# Case Study: A Nanobody Facing an MbtH-like Domain-Containing Protein

Target, an MbtH-like domain-containing protein from Bacteria (possibly one domain of it): MPFDEQEDTSIYKVVLNHEEQYSIWPLERENPLGWRDAGKSGLKQECLEYIKEVWTDMRPLSLRKHMEAISQQQTEA

Starting binder, a nanobody of 113 residues: EVQLVESGGGVVQPGGSLRLSCVASRIDYDLINVAWYRQTPGNQRDWLATIAEGVGTDYADSVKGRFTVSRDNAKNTVYLQMNSLRPEDTALYYCRDILFDYWGQGTLVTVSS

Co-folded model of the target and the binder:
Amino acid sequence: MPFDEQEDTSIYKVVLNHEEQYSIWPLERENPLGWRDAGKSGLKQECLEYIKEVWTDMRPLSLRKHMEAISQQQTEA
Amino acid sequence: EVQLVESGGGVVQPGGSLRLSCVASRIDYDLINVAWYRQTPGNQRDWLATIAEGVGTDYADSVKGRFTVSRDNAKNTVYLQMNSLRPEDTALYYCRDILFDYWGQGTLVTVSS
Repeated sequence: MPFDEQEDTSIYKVVLNHEEQYSIWPLERENPLGWRDAGKSGLKQECLEYIKEVWTDMRPLSLRKHMEAISQQQTEA
Repeated sequence: EVQLVESGGGVVQPGGSLRLSCVASRIDYDLINVAWYRQTPGNQRDWLATIAEGVGTDYADSVKGRFTVSRDNAKNTVYLQMNSLRPEDTALYYCRDILFDYWGQGTLVTVSS
């Protein structure tokens, strides 16, 4: 009885937004507004493992850029 | 339309703890990728933490080691455990569903001596 695993046999794709935040999405469904394909698809766990490998800094991109700008200003002092 | 609902805010002394909760307005909407933010008057929302189901968590340096984000799958609820609170943690706290950019209305946390 595989019920305990709640196995999901659906095919997903990995998507990302302009903040370089990642999620899974059903392969055949149109992407949510503002999200683009990341180039990975497969079973749920395969997509999550991919996200775990690529999304190692989960800070939104805008924050990362802000922190870089602050760092540059501090080195000029 | 889904809205998120934060709860658990309040007034606490410095060094105290609070646990915030985040739920979706619809019981059938799974909170998979959730981030916590906070906002002080006149400033933009500051990212604090993210939890992504099956992937992991990450935190802003300002709260790392003091705040912990977690998820109770059975209750479809995301928590933010806040320990060792400081006056500068006083803010309106929001949870955000990253996928659809759903936000809550916020829960106020006041840390005052």

Residues are numbered sequentially along each chain as shown, not by an antibody numbering scheme. The structures were computed, and each change in binding was likewise predicted rather than measured.

The site on the target is rich in aromatic and greasy side chains. A strand region supplies Y22, S23, I24 and W25, with Q21 beside them. Loops add W35, W55 and the run D57, M58, R59 and P60. A helix contributes K44, L48, I51 and K52, which gives that side a mixed character: greasy residues with lysines among them.

The starting nanobody met this surface with three regions. In CDR3, I98 packed against target Q21 and W35, L99 against W25 and W35, and F100 against W25. The backbone of L99 also hydrogen-bonded to W35. In CDR2, V55 lay against I51 and K52 of the helix, while T50 and D58 met M58. The D58 side chain hydrogen-bonded to the backbone of M58, although its negative charge sat close to that of target D57. In CDR1, the N33 side chain hydrogen-bonded to the backbone of Y22. Framework residue W47 covered M58, R59, P60 and L63.

The variants below were tried one after another, each built on the current lead, meaning the best design at that point.

## 1. L99W

The change replaced a CDR3 leucine with tryptophan. L99 packed between target residues W25 and W35, and its backbone hydrogen-bonded to W35.

With L99W in place, binding to the target was predicted to be weaker than for the current lead, so the starting design stayed in front. The model could not place W99 reliably, which leaves its contacts unknown. Tryptophan is much larger than leucine, and a plausible inference is that the space between the target's aromatic residues did not suit the extra bulk.

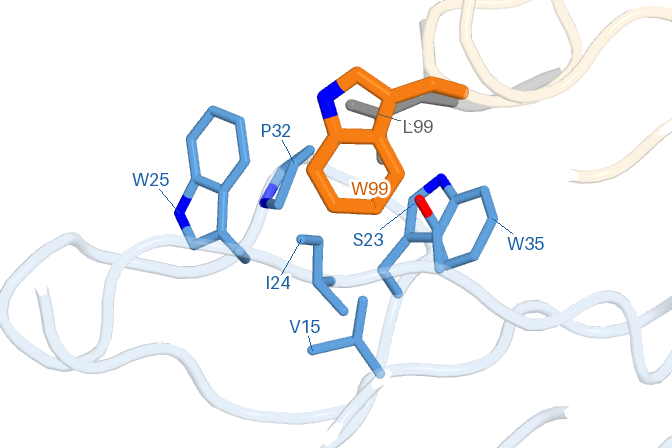
Close-up of L99W near target residues W25 and W35, with the old side chain in gray, the new one in orange and the target's residues in blue. Dashes in these pictures mark polar contacts in a single prediction; some don't hold up in repeat predictions, and the text doesn't count them.

## 2. V55H + T57I

Two CDR2 residues changed together. V55 packed on target I51 and K52, whereas T57 made only marginal contact with M58. The variant put a polar, aromatic histidine at the first position and a greasy isoleucine at the second.

For V55H + T57I, predicted affinity was down, and the starting design was kept. Neither new side chain had a dependable modelled position. Histidine is more polar than valine and may have been a poorer partner for I51, but the two changes were not separated, so the loss cannot be assigned to either.

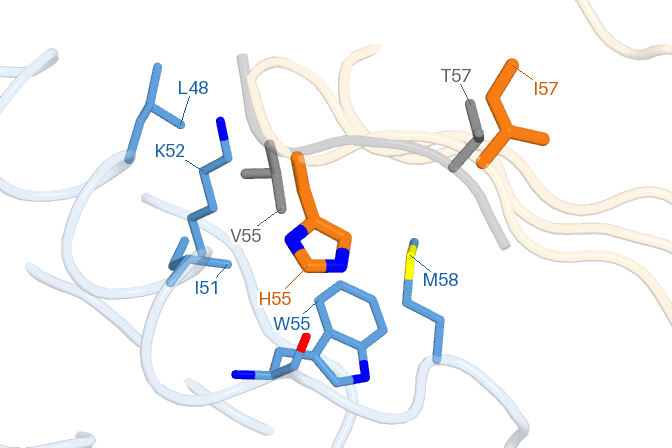
Close-up of V55H + T57I near target residues I51, K52 and M58.

## 3. Y29F

This change removed a single hydroxyl group from a CDR1 side chain, turning tyrosine into phenylalanine. Y29 had no lasting contact with the target in the model.

Against the current lead, Y29F was predicted to win on binding, and it became the new lead. F29 had no lasting target contact either, so the contacts do not explain the gain. What can be said is that the hydroxyl was not needed, and that the less polar ring was preferred in the prediction.

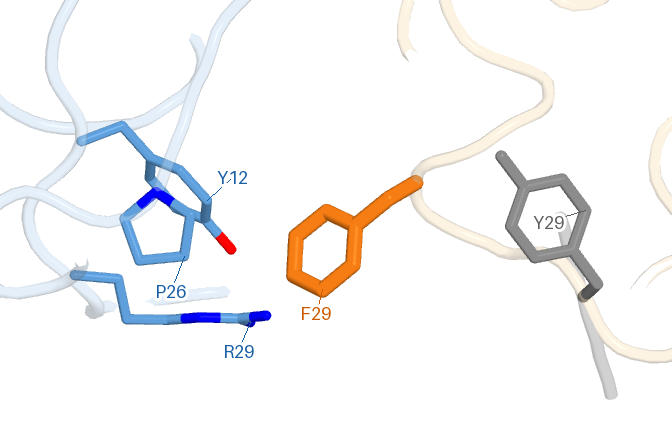
Close-up of Y29F near target residues Y12, P26 and R29, with the old binder laid onto the new pose.

## 4. A52P

The change introduced proline into CDR2. A52 was a small residue that only grazed target W55 and M58.

With A52P in place, binding to the target was predicted to be weaker than for the current lead, so the Y29F design was retained. The modelled contacts, taken alone, would have suggested the opposite. P52 packed on W55 and M58, neighboring E53 formed a salt bridge with target K44, and L99 gained contact with S23. Proline restricts the backbone, and that rigidity may have cost more than the added contacts returned, though the model does not show this directly.

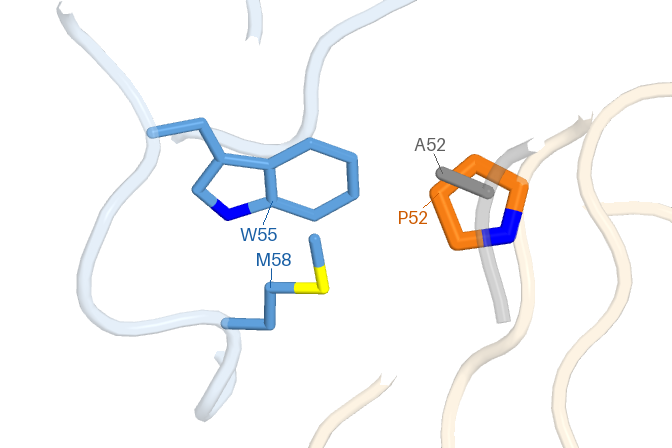
Close-up of A52P near target residues W55 and M58.

## 5. D58L

Here a charged CDR2 residue gave way to a greasy one. The D58 side chain hydrogen-bonded to the backbone of target M58 and packed on the same residue, with the like charge of target D57 nearby.

For D58L, predicted affinity was sharply down, and the lead did not change. The pose of L58 was too uncertain to read contacts from. Leucine removes the charge repulsion, but its side chain cannot form a hydrogen bond. The loss of that bond is a reasonable, unproven explanation for the large drop.

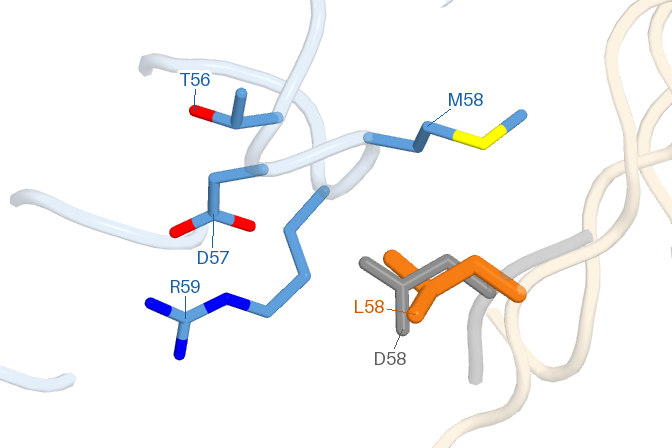
Close-up of D58L near target residues D57, M58 and R59.

## 6. G54S

The change added a small polar side chain where the CDR2 loop had none. G54 lay at the edge of contact with target L48 and K52 on the helix.

Against the current lead, G54S was predicted to lose heavily on binding, and the lead was kept. No reliable position emerged for S54. Serine is only slightly larger than glycine, so the size of the loss suggests that this point in the loop tolerates little, whether because of space or because glycine allows backbone shapes that other residues resist. The contacts cannot decide between the two.

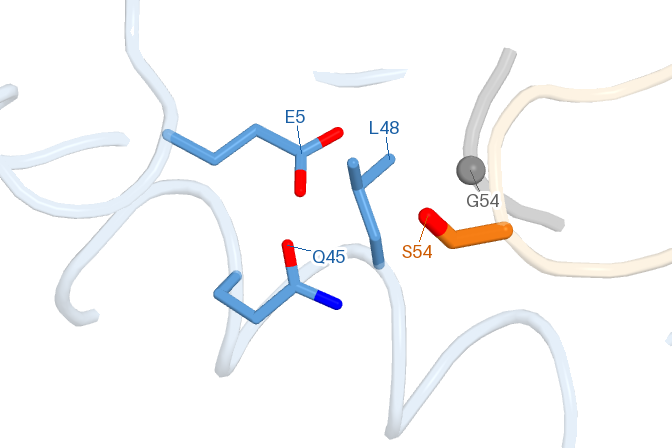
Close-up of G54S near target residues E5, Q45 and L48.

## 7. D58S

Position 58 changed again, this time to a small, uncharged residue that could still hydrogen-bond. In the lead, D58 bonded to the backbone of target M58 and packed on its side chain, close to D57.

With D58S in place, binding to the target was predicted to be weaker than for the current lead, which therefore stood. S58 still packed on M58, but the modelled hydrogen bond was gone, and framework W47 no longer packed on M58. Serine relieved the like charge near D57, yet that relief apparently did not repay the lost interactions.

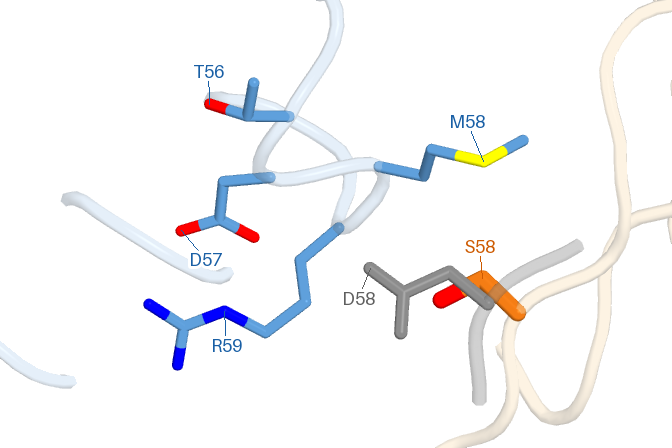
Close-up of D58S near target residues D57, M58 and R59.

## 8. A52M + F100G

This variant joined a larger CDR2 side chain to a smaller CDR3 residue. A52 touched target W55 and M58 only lightly, while F100 packed on W25. The changes put a long, flexible methionine at position 52 and removed the side chain at position 100.

For A52M + F100G, predicted affinity was up, and the pair was carried forward as the new lead. M52 packed on target S23, I51 and W55, whereas G100 kept no lasting contact. The new greasy contacts of methionine offer a likely reason for the gain, but the pair was tested only as a unit, so the share owed to each change is unknown.

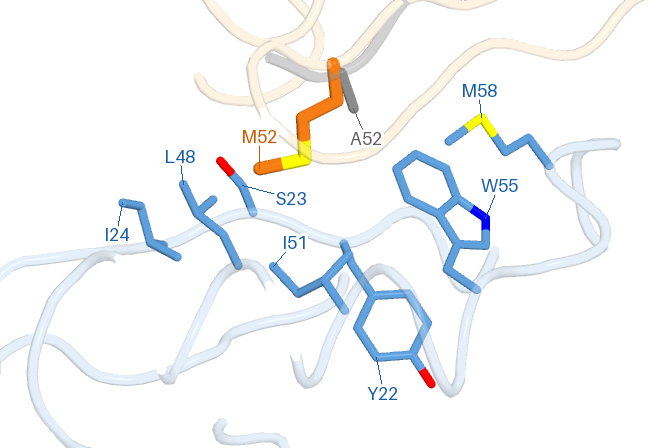
Close-up of A52M near target residues S23, I51 and W55.

## 9. V55I + I98M

Both changes kept greasy side chains. V55 now packed on target L48, I51 and K52, and I98 on Q21 and W35. Isoleucine is slightly larger than valine, and methionine is more flexible than isoleucine.

Against the current lead, V55I + I98M was predicted to lose on binding, and the lead was unchanged. I55 kept the three helix contacts and added M58, while F29 gained Y12, W25 and P26. In exchange, M98 lost its packing on Q21 and W35, though its backbone hydrogen-bonded to W35. M52 gave up I51, and L99 gave up its backbone bond to W35. Adding contact in one place did not protect the others, and the pair does not show which change did the harm.

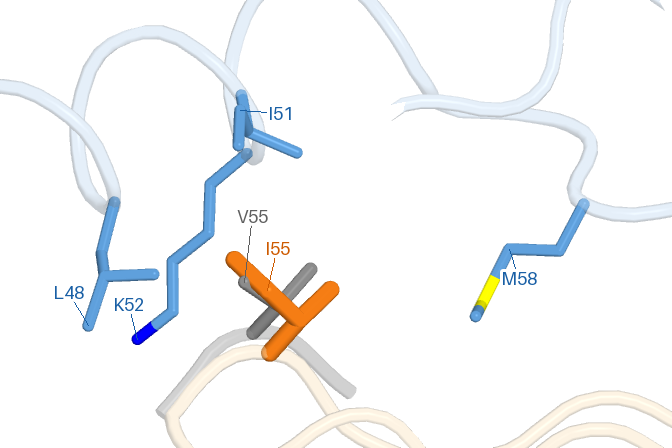
Close-up of V55I near target residues L48, I51, K52 and M58.

## 10. N33K

The change placed a positive charge in CDR1. The N33 side chain hydrogen-bonded to the backbone of target Y22, in a neighborhood that also held W35 and W55.

With N33K in place, binding to the target was predicted to be far weaker than for the current lead, and N33 was kept. K33 could not be positioned with confidence. Lysine is long and charged, and burying a charge beside aromatic residues without a clear partner is generally costly, which may account for the drop.

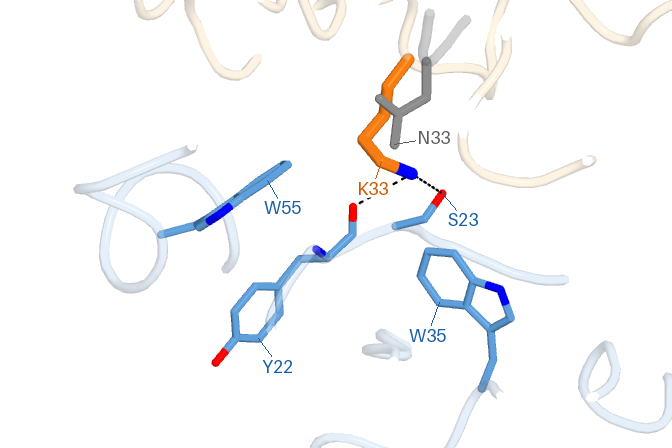
Close-up of N33K near target residues Y22, W35 and W55.

## 11. M52I

This change exchanged one greasy CDR2 residue for another. M52 packed on target S23, I51 and W55. Isoleucine is also greasy, but it is shorter and branched close to the backbone.

For M52I, predicted affinity was sharply down, and M52 remained in the lead. The model gave no trustworthy placement for I52. Since both residues are nonpolar, greasiness alone does not explain the difference; the length and flexibility of methionine probably mattered.

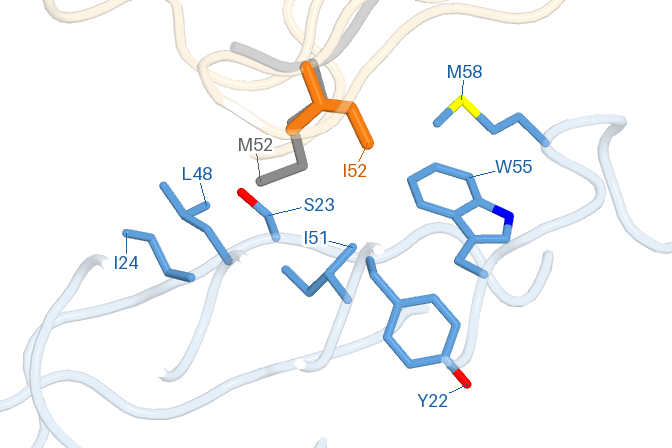
Close-up of M52I near target residues S23, I51 and W55.

## 12. N33L

Position 33 was revisited with an uncharged, greasy side chain. As before, N33 in the lead hydrogen-bonded to the backbone of target Y22, a bond that leucine's side chain could not make.

Against the current lead, N33L was predicted to win on binding, and it became the new lead. L33 packed on target W55 in place of the bond to Y22. Greasy contact with a tryptophan suits leucine well, and in the prediction it appears to have more than repaid the lost hydrogen bond.

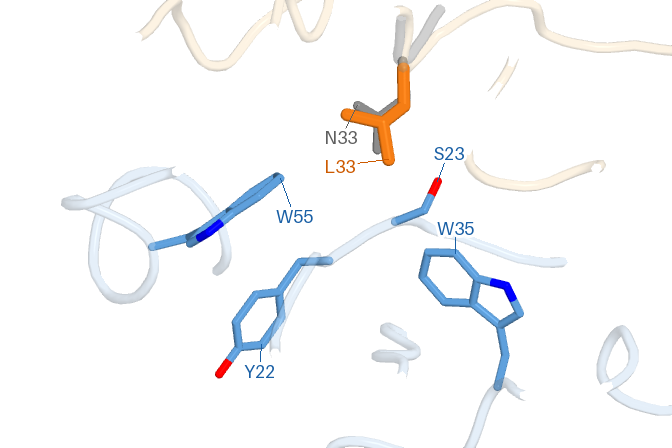
Close-up of N33L near target residues Y22 and W55.

## 13. F29I + L33Y

Two CDR1 residues changed at once. F29 made slight contact with target Y12, and L33 packed on W55. The variant exchanged an aromatic ring for a branched aliphatic chain at position 29 and did the reverse at position 33, where tyrosine also brought a hydroxyl.

With F29I + L33Y in place, binding to the target was predicted to be far weaker than for the current lead, so both original residues stayed. Neither replacement was placed reliably. Tyrosine is bulkier and more polar than leucine and may have fitted poorly, but the paired test leaves the blame undivided.

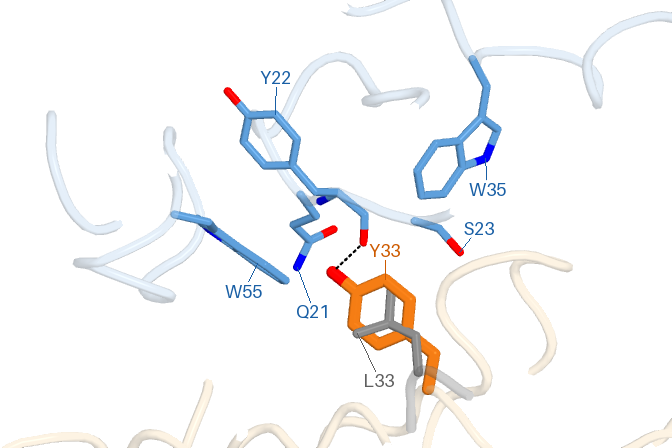
Close-up of L33Y near target residues Y22, W35 and W55.

## 14. D58M + I98Q

This pair made position 58 greasy and position 98 polar. D58 hydrogen-bonded to the backbone of target M58 and packed on that residue, while I98 packed on Q21 and W35.

For D58M + I98Q, predicted affinity was sharply down, and the lead held. The binder's new methionine packed on target D57, M58 and R59, and Q98 hydrogen-bonded to target Q21. However, the bond from D58 was lost, as were the packing of I98 on W35 and that of W47 on M58. The new contacts evidently did not compensate, and the two changes cannot be judged apart.

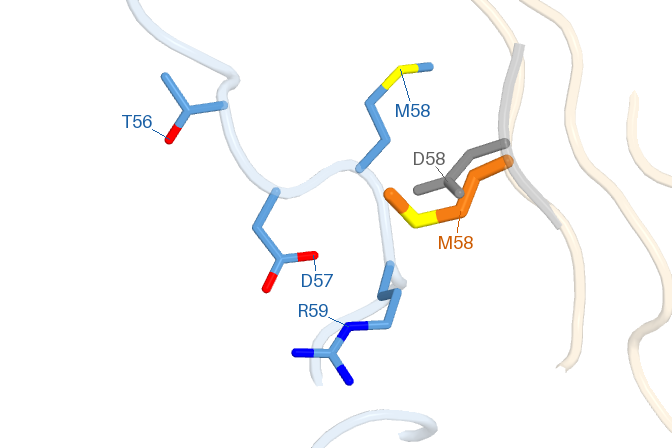
Close-up of D58M near target residues D57, M58 and R59.

## 15. T50S + D58F

Both changes faced the same target residue. T50 packed on M58, and D58 packed on it as well as hydrogen-bonding to its backbone. Serine shortened the first side chain, and phenylalanine put a large aromatic ring at the second.

Against the current lead, T50S + D58F was predicted to lose heavily on binding, and it was not carried forward. F58 still packed on M58, but without the hydrogen bond, and S50 only skimmed the same residue. Aromatic contact seems not to have replaced what aspartate provided, although the weakened contact at position 50 may have contributed.

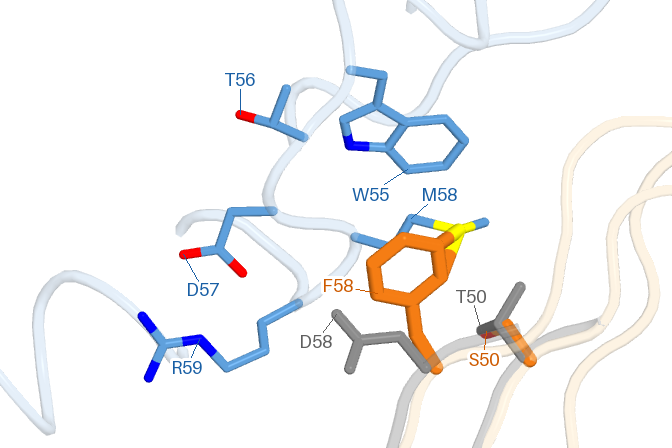
Close-up of T50S + D58F near target residues D57, M58 and R59.

## 16. V55Y

The change put a large aromatic residue at the CDR2 position facing the helix. V55 packed on target L48, I51 and K52.

With V55Y in place, binding to the target was predicted to be far weaker than for the current lead, and valine was kept. Y55 had no confident position in the model. Tyrosine is much larger than valine and carries a polar hydroxyl, so a poor fit against the helix is a fair inference.

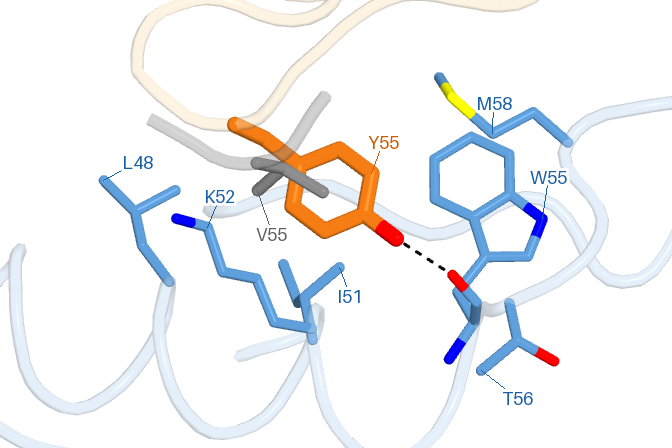
Close-up of V55Y near target residues L48, I51 and K52.

## 17. L99I

This was a change of shape more than of chemistry, since leucine and isoleucine are equally sized and both greasy. In the lead, L99 packed on target S23, W25, P32 and W35.

For L99I, predicted affinity was about level with the current lead, and leucine was retained. I99 packed on the same four target residues, which agrees with the near tie. The position seems to accept either branched aliphatic side chain.

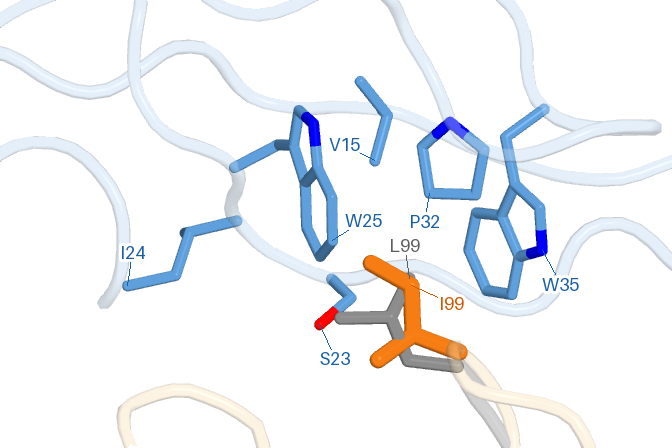
Close-up of L99I near target residues S23, W25, P32 and W35.

## 18. L99K

The same CDR3 leucine, with its contacts to target S23, W25, P32 and W35, was replaced by a long, positively charged lysine.

Against the current lead, L99K was predicted to lose heavily on binding, so L99 stayed. The K99 side chain hydrogen-bonded to the backbone of target I24 and still packed on W25 and W35, but contact with S23 and P32 was gone. One hydrogen bond probably could not offset the cost of placing a charge in a largely greasy pocket.

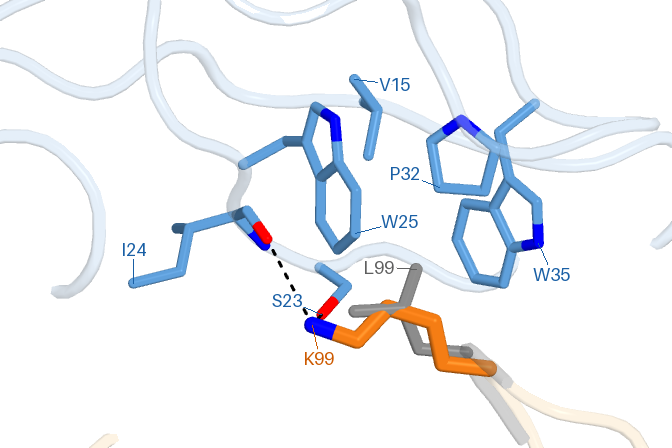
Close-up of L99K near target residues I24, W25, P32 and W35.

## The final design

The best design was the N33L variant, which carried Y29F, N33L, A52M and F100G relative to the start. Its binding was predicted to be far stronger than that of the starting nanobody, and its modelled interface was confident.

Final binder: EVQLVESGGGVVQPGGSLRLSCVASRIDFDLILVAWYRQTPGNQRDWLATIMEGVGTDYADSVKGRFTVSRDNAKNTVYLQMNSLRPEDTALYYCRDILGDYWGQGTLVTVSS

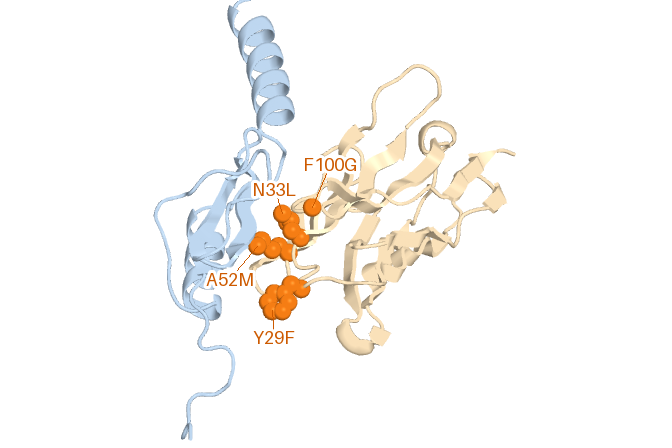
The whole final complex, with the target in pale blue, the binder in pale orange and the side chains that differ from the start as orange spheres.

## What this target wants from a binder

The predictions favor a greasy center with one well-placed polar contact at its edge. In CDR3, position 99 should carry a medium-sized aliphatic side chain to sit among target S23, W25, P32 and W35. Leucine and isoleucine were nearly equivalent, while tryptophan and lysine were worse. Isoleucine at 98 is worth keeping for its contact with Q21 and W35, but its replacements were tried only in pairs, so that advice is weaker.

In CDR1, leucine at 33 suited W55 better than asparagine suited the backbone of Y22. Lysine there was strongly disfavored, and tyrosine failed in company with F29I. Phenylalanine at 29 was preferred to tyrosine, for reasons the contacts do not reveal.

In CDR2, methionine at 52 reached Y22, S23, I51 and W55 in the final model. It arrived together with F100G, so its own share of that gain is uncertain, but isoleucine was a poor substitute for it, and proline did worse than the original alanine. Valine at 55 fitted L48, I51 and K52; tyrosine was much worse, and histidine and isoleucine lost in paired variants. Glycine at 54 is best left alone.

Aspartate at 58 is the polar exception. Despite the nearby negative charge of target D57, it was favored over leucine and serine individually, and over methionine and phenylalanine in pairs. Its hydrogen bond to the backbone of M58 is the likeliest reason. T50 and W47 support the same area through contact with M58, though T50 was tested only alongside another change and W47 not at all.

What to avoid, then, is charge at positions 33 and 99, excess bulk at 55 and 99, and any trade of D58 for simple greasy contact. Additional contacts are not sufficient evidence of improvement: several variants gained them in the model and were still predicted to bind less well.